Mutating a minibinder against a Nudix hydrolase domain

The starting design is an 84-residue minibinder that sits against the surface loops and an adjoining strand of its target, a Nudix hydrolase domain-containing protein from unclassified Candidatus Gracilibacteria. All structures and effects here are computed by a predictive model, not measured.

Target: MKNLPLVVRAFLFNTDGQILLTQHKPNTPWVLPGGHVEENENIHTAMLREIHEEFGISASFFEIDSEENLHHQGKKLKHFPLPISIYELSYKNAEGKDKSRVEYIFLMETTEKISETQTEEIYDYKWFDPDEILAMKPNIEAWDFMIEMLEKIIGIGEDNA

Starting design: SDLAEELRADLASFEETPEDLASYIQNFFAQKMPDDDGGVEEEEVTVTLQARVKDENGKLVEQEVTVTLVLTEAQKNVLYEALQ

Predicted structure:
């Protein structure tokens, strides 16, 4: 039994509160930036690498909730914010073969501007206002689970009233 | 198959325009049967199906819709099973 592939994705916010989405082909759903975790990196370094490789920018992680630290002190430890979601996806691929992977979803922010994409894998990208994403047609303009996740992220702030 | 049943359920709940239906089906396969390795052979497939779609006034009506998709052999088999 081999380890499952790990994938990282992010809701990446700019200073205007817009979220970066990408398309891999014309007329396909808008998706979160991200990619596979490679050898000799962790999920956080993979997420930073994917953003830099795809867009040539730096970004920072953040958490909705902070927790009183159980962190070990006194070493060169880096403490990373938790992902907002972790799930295993089981599916059949385009050849009909059974596959599984684990995905980690982060919240991130950047102050940098994208001047051009750094890879051919991205057909297009755009910064969307959150309300634009929430109004997208599910599974036509964006994946329904991504829209639902954004609703929950925003709704946490509202429902806590 | 389980995928054919999922596609039937998704099609039964579809409530957008006829122009969106092809993308909806194509995206089902991109999501549920992704091309992990790339380079898998695809071919053009045209099918006609009954669907509940929004007309010009936003009302849901049932009508025949013809869609053209680009699918692998495995994806095509699931589509045909779902439409039987």

The binder's second helix lays Asp20, Tyr24, Asn27 and Gln31 along the target loop from Lys137 to Trp143. The binder loop that follows runs beside target Tyr91, Lys92 and Ala94. Each mutant is built on the best design so far, called the template, and compared with it.

Which way does predicted affinity move with Lys32Leu + Thr72Ser? Result: Sharply downward. Binder position 32 only grazes the target either way, but Ser72 loses threonine's hydrogen bond to the backbone of target Ala94. Binder Met33, Pro34 and Asp36 lose their hydrogen bonds to the target too. Neither mutation can be blamed alone.

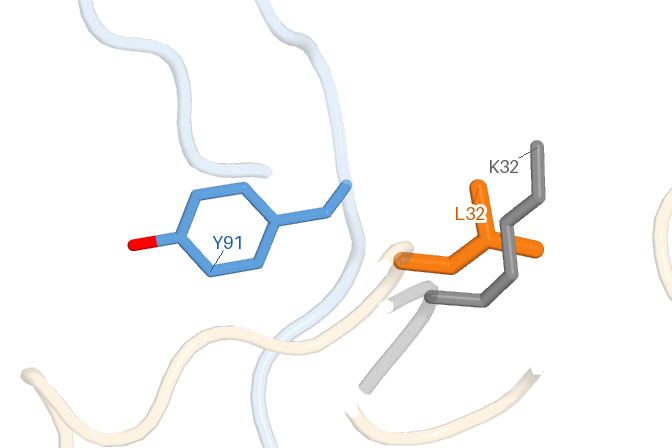
Lys32Leu near target Tyr91, with the old side chain gray, the new one orange and target residues blue. Throughout, dashed lines are the polar contacts of just the one model drawn; the description keeps to bonds found in a majority of the models.

How does Gln31Arg compare with the template? Result: It probably matches it in the model. Arginine keeps glutamine's contact with target Trp143, reaches Phe145, hydrogen-bonds to Asn139 and forms a salt bridge with Asp144. These additions bring no clear gain, and Gln31 stays.

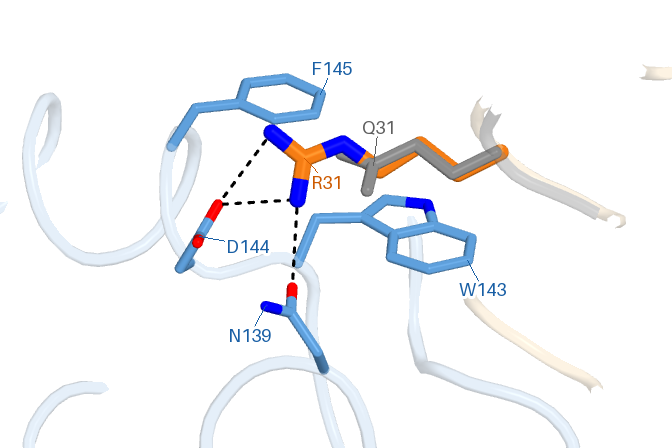
Gln31Arg with target Asn139, Trp143, Asp144 and Phe145.

Does Asn27Phe + Asp36Tyr weaken or strengthen the predicted association? Result: It weakens it greatly. Binder Phe27 still meets target Pro29 and Trp143 but cannot keep the hydrogen bond to the Asn139 backbone. Binder Tyr36 trades a hydrogen bond to target Tyr91 for packing against Leu89, Tyr91 and Arg101. The added bulk apparently cannot replace the polar contacts.

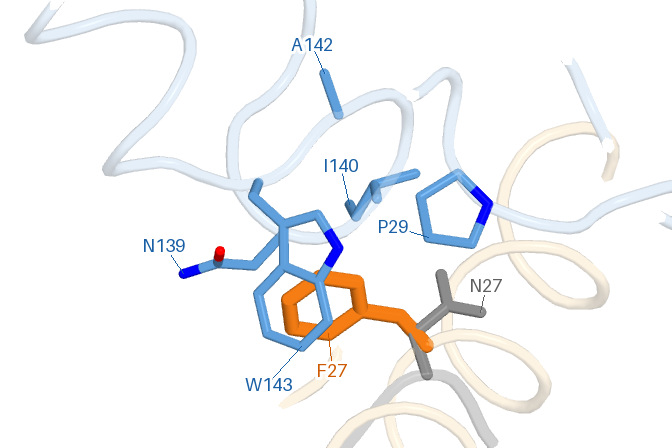
Asn27Phe with target Pro29, Asn139 and Trp143.

Does predicted binding survive Ser23Leu intact? Result: Yes, and it improves. Serine skims target Asn139, while leucine lightly touches Ile140 and the target's own Asn27. Such faint contacts explain little, though leucine favors helices and may suit the nonpolar Ile140. This mutant becomes the template.

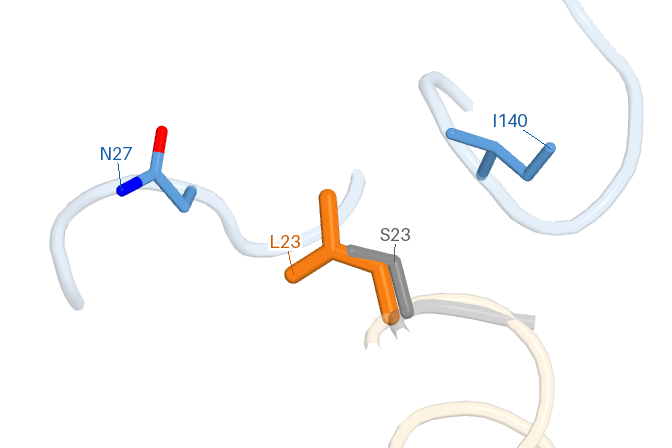
Ser23Leu with target Asn27 and Ile140.

Does Asp35Tyr raise predicted binding? Result: It doesn't; it lowers it. The ring rests on target Ala94, which aspartate only brushed, and binder Asp36 gains a hydrogen bond to target Asn93. These contacts do not explain the drop.

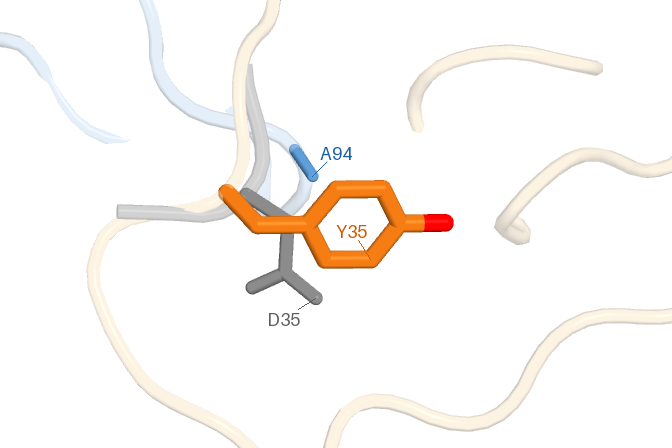
Asp35Tyr beside target Ala94.

What happens to modelled binding when the binder carries Asn27Lys? Result: It deteriorates badly. Asparagine sits against target Pro29 and Trp143 and hydrogen-bonds to the Asn139 backbone, whereas the lysine mutant cannot be placed reliably. This lone mutation suggests that the site needs the fit of a short, neutral amide.

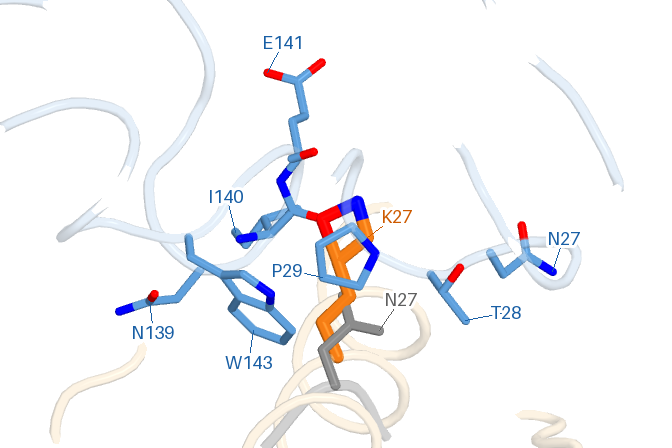
Asn27Lys with target Pro29, Asn139, Ile140 and Trp143.

Where does predicted affinity go with Pro34Val + Asp35Asn? Result: Upward. Binder Val34 keeps proline's contact with target Tyr91 and its backbone bond to Ala94, and adds a backbone bond to Lys92. Unlike proline, valine has a backbone NH to donate, which may help, though the mutations are not tested separately. Asn35, like aspartate, hardly meets target Ala94.

Elsewhere, binder Lys32 bonds to the backbone of target Lys92, Leu23 settles against target Ile140, and binder Asn27 bonds to that residue's backbone. Binder Met33 and Asp36 give up their hydrogen bonds to the target. Both mutations join the template.

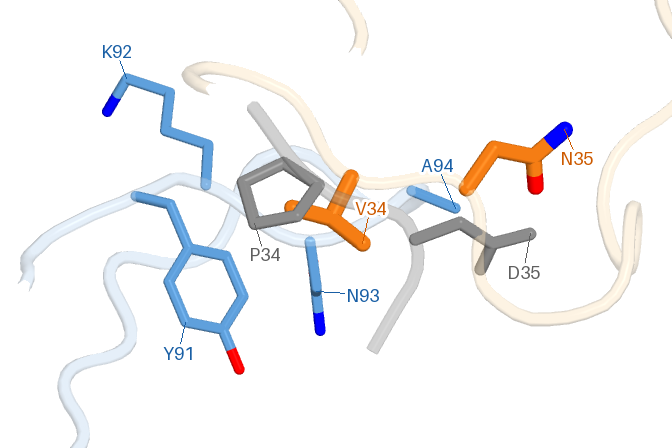
Pro34Val + Asp35Asn with target Tyr91, Lys92, Asn93 and Ala94.

How does Leu23Ile + Met33Ala measure up to the template? Result: It is predicted to fall far short. Isoleucine still covers target Ile140, but alanine loses methionine's faint touch on target Lys92. The backbone bonds from binder Lys32 and Val34 to Lys92 vanish, so the loop may have slipped.

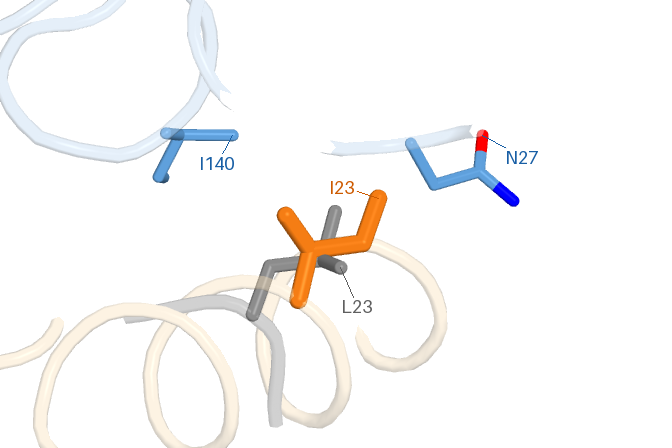
Leu23Ile with target Asn27 and Ile140.

Is the modelled association weaker or stronger with Lys32Phe + Met33Gln? Result: Weaker. Binder Phe32 reaches target Leu89, Tyr91, Phe145 and Arg101, while Gln33 meets Tyr91 and Thr72 bonds to the Ala94 backbone. But binder positions 32 and 34 lose their backbone pairing with target Lys92 and Ala94, which seems to matter more.

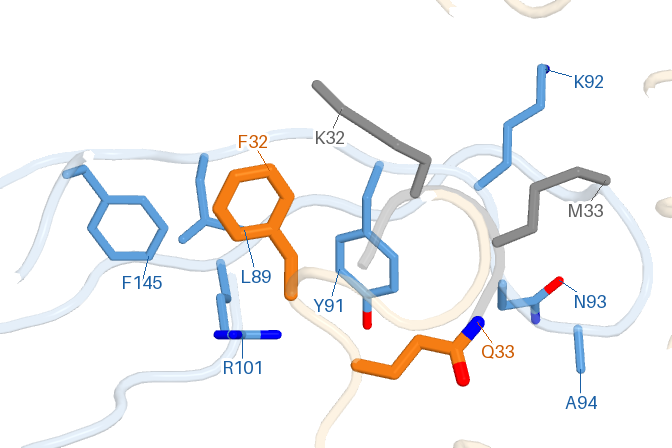
Lys32Phe + Met33Gln near target Leu89, Tyr91, Lys92 and Phe145, with the old binder laid onto the new pose.

Does predicted binding come through Gln31Val intact? Result: No, it weakens. Valine retains the contact with target Trp143 and adds Leu89, so lost contacts are not the explanation. Its branched side chain may suit the helix less well than glutamine or arginine.

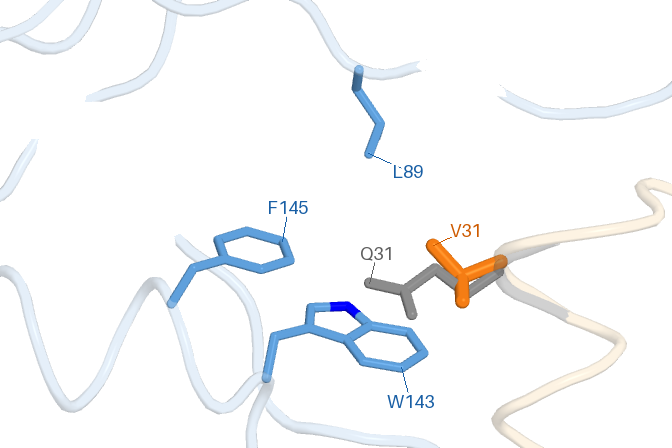
Gln31Val with target Leu89, Trp143 and Phe145.

Does Tyr24His + Asn35Ala increase predicted binding? Result: No, it lowers it substantially. Tyrosine lies against target Asn139 and Ile140, which the smaller histidine only skims. Binder position 35 stays marginal beside target Ala94, so the lost ring packing is the likelier cause.

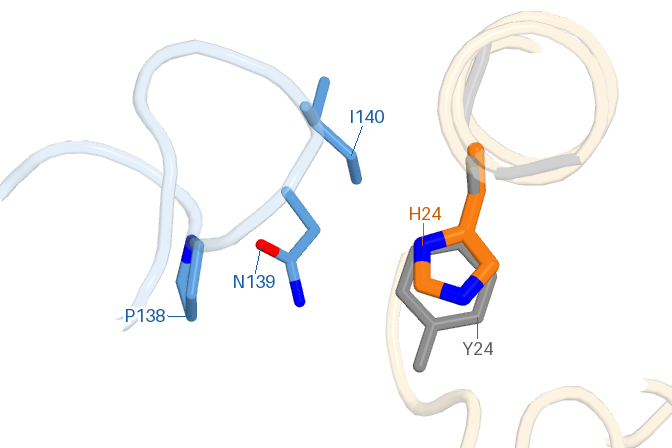
Tyr24His with target Pro138, Asn139 and Ile140.

What becomes of modelled binding with Val40Gln? Result: It probably stays level. Either side chain leans on target Ala94, suggesting that this spot accepts polar and nonpolar residues alike. The template keeps Val40.

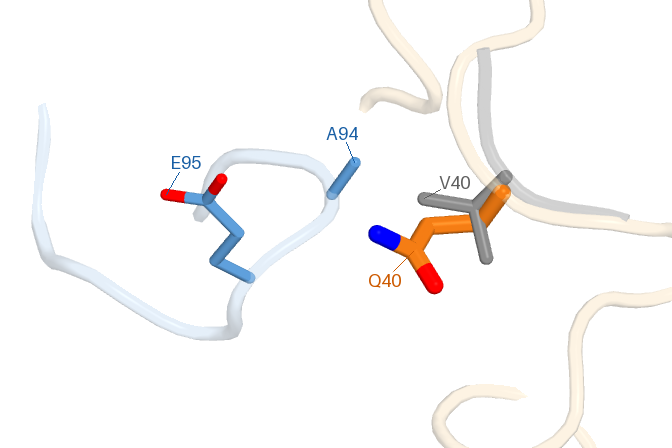
Val40Gln with target Ala94 and Glu95.

In which direction does Asp20Leu + Gln31Glu push predicted affinity? Result: Steeply downward. Leucine still touches target Lys137 and Ile140 but forfeits the salt bridge to the lysine. Glutamate stays on target Trp143 and may bring an unwelcome negative charge near Asp144. Either could contribute.

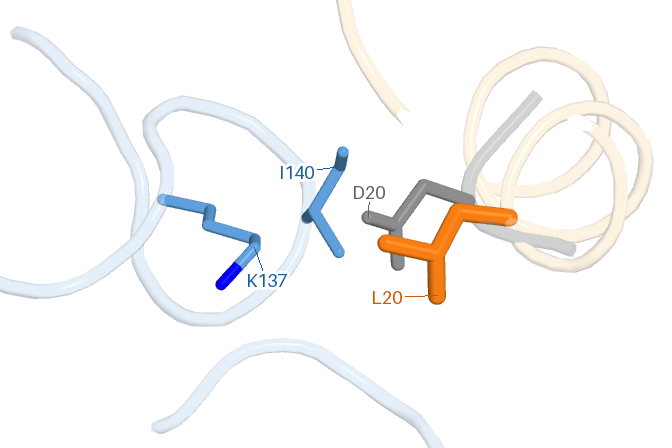
Asp20Leu with target Lys137 and Ile140.

How does Phe14Asn + Asn27Glu fare against the template? Result: It is predicted to do far worse, with no dependable binding position. Binder Phe14 only grazes target Ile140, whereas binder Asn27 bonds to the backbone of target Asn139 and Ile140. Glutamate is poorly suited to that role, though losing Phe14 may also matter.

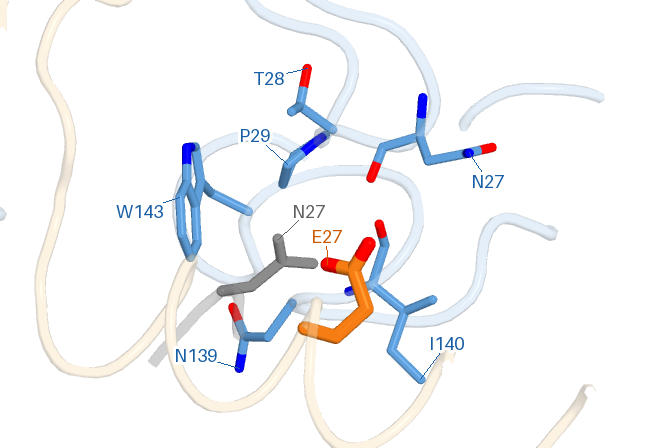
Asn27Glu with target Pro29, Asn139, Ile140 and Trp143.

Does Phe14Ile + Asp20Tyr loosen or tighten the predicted association? Result: It loosens it greatly. Ile14 makes no lasting target contact, and Tyr20 keeps target Ile140 but loses the Lys137 salt bridge. Binder Glu16 lets go of both target residues, and Tyr24 leaves target Asn139. New contacts from binder Val40 and Thr72, around target Ala94 and Glu95, apparently do not compensate.

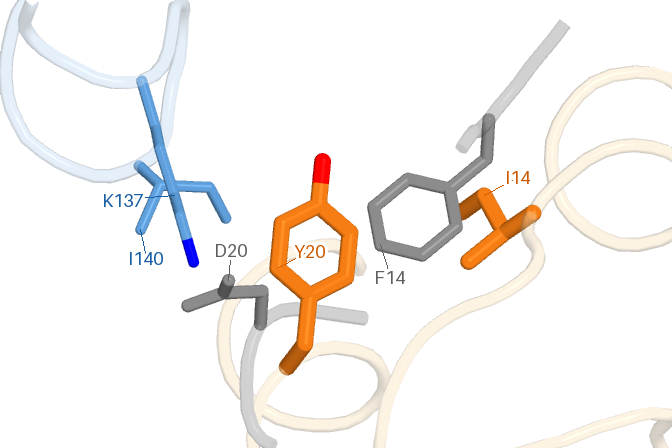
Phe14Ile + Asp20Tyr with target Lys137 and Ile140.

Does modelled binding withstand Leu3Asp + Asn27Arg? Result: No, it weakens severely, and the binder's placement becomes uncertain. The mutant gives up the leucine that rests on target Lys92 and the asparagine that bonds to the target loop. The outcome echoes Asn27Lys, but Leu3Asp may share the cost.

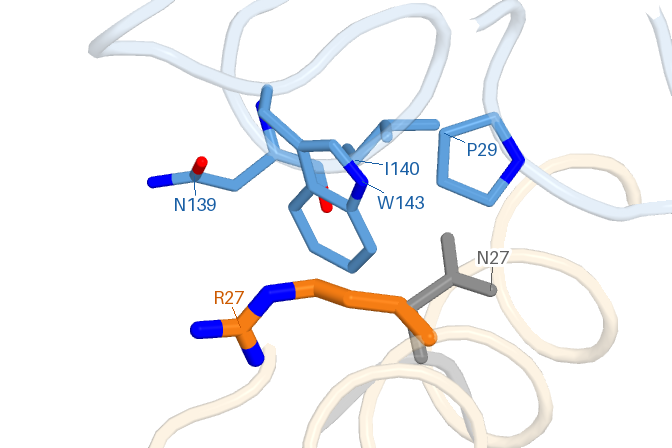
Asn27Arg with target Pro29, Asn139, Ile140 and Trp143.

Does Tyr24Val + Gln31Ser boost predicted binding? Result: No, it reduces it. Valine holds target Ile140 but no longer reaches Asn139, while serine still touches target Trp143. Both side chains are smaller and plausibly cover less of the target loop.

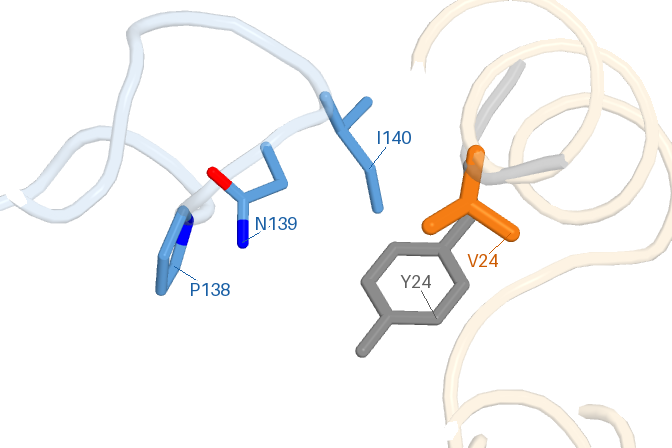
Tyr24Val with target Pro138, Asn139 and Ile140.

The best design carries Ser23Leu + Pro34Val + Asp35Asn. Its interface is confidently modelled, and it is predicted to bind far better than the starting design.

Final design: SDLAEELRADLASFEETPEDLALYIQNFFAQKMVNDDGGVEEEEVTVTLQARVKDENGKLVEQEVTVTLVLTEAQKNVLYEALQ

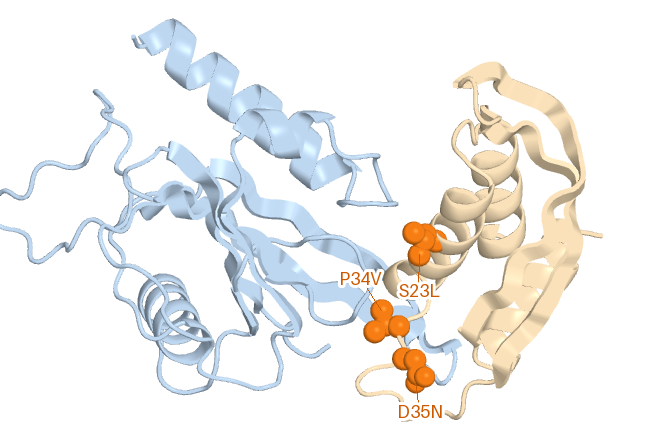
The final complex, with the target pale blue, the binder pale orange and side chains that differ from the start as orange spheres.

So what does this target want? On the binder's second helix, the predictions favor an acidic residue at 20 for target Lys137, leucine at 23 and tyrosine at 24 around target Ile140, and a long glutamine or arginine at 31 beside target Trp143. Above all, they favor asparagine at binder position 27, bonding to the backbone of target Asn139 and Ile140. The preferences at 20 and 24 are less certain because they come from paired mutations.

Along the target strand, the predictions favor backbone pairing from binder positions 32 and 34 to target Lys92 and Ala94, achieved with Lys32, Met33, Val34 and Asn35 together. Binder position 40 accepts valine or glutamine. They argue against charge or bulk at binder position 27, valine at 31, tyrosine at 35, and extra packing that costs a salt bridge or backbone hydrogen bonds.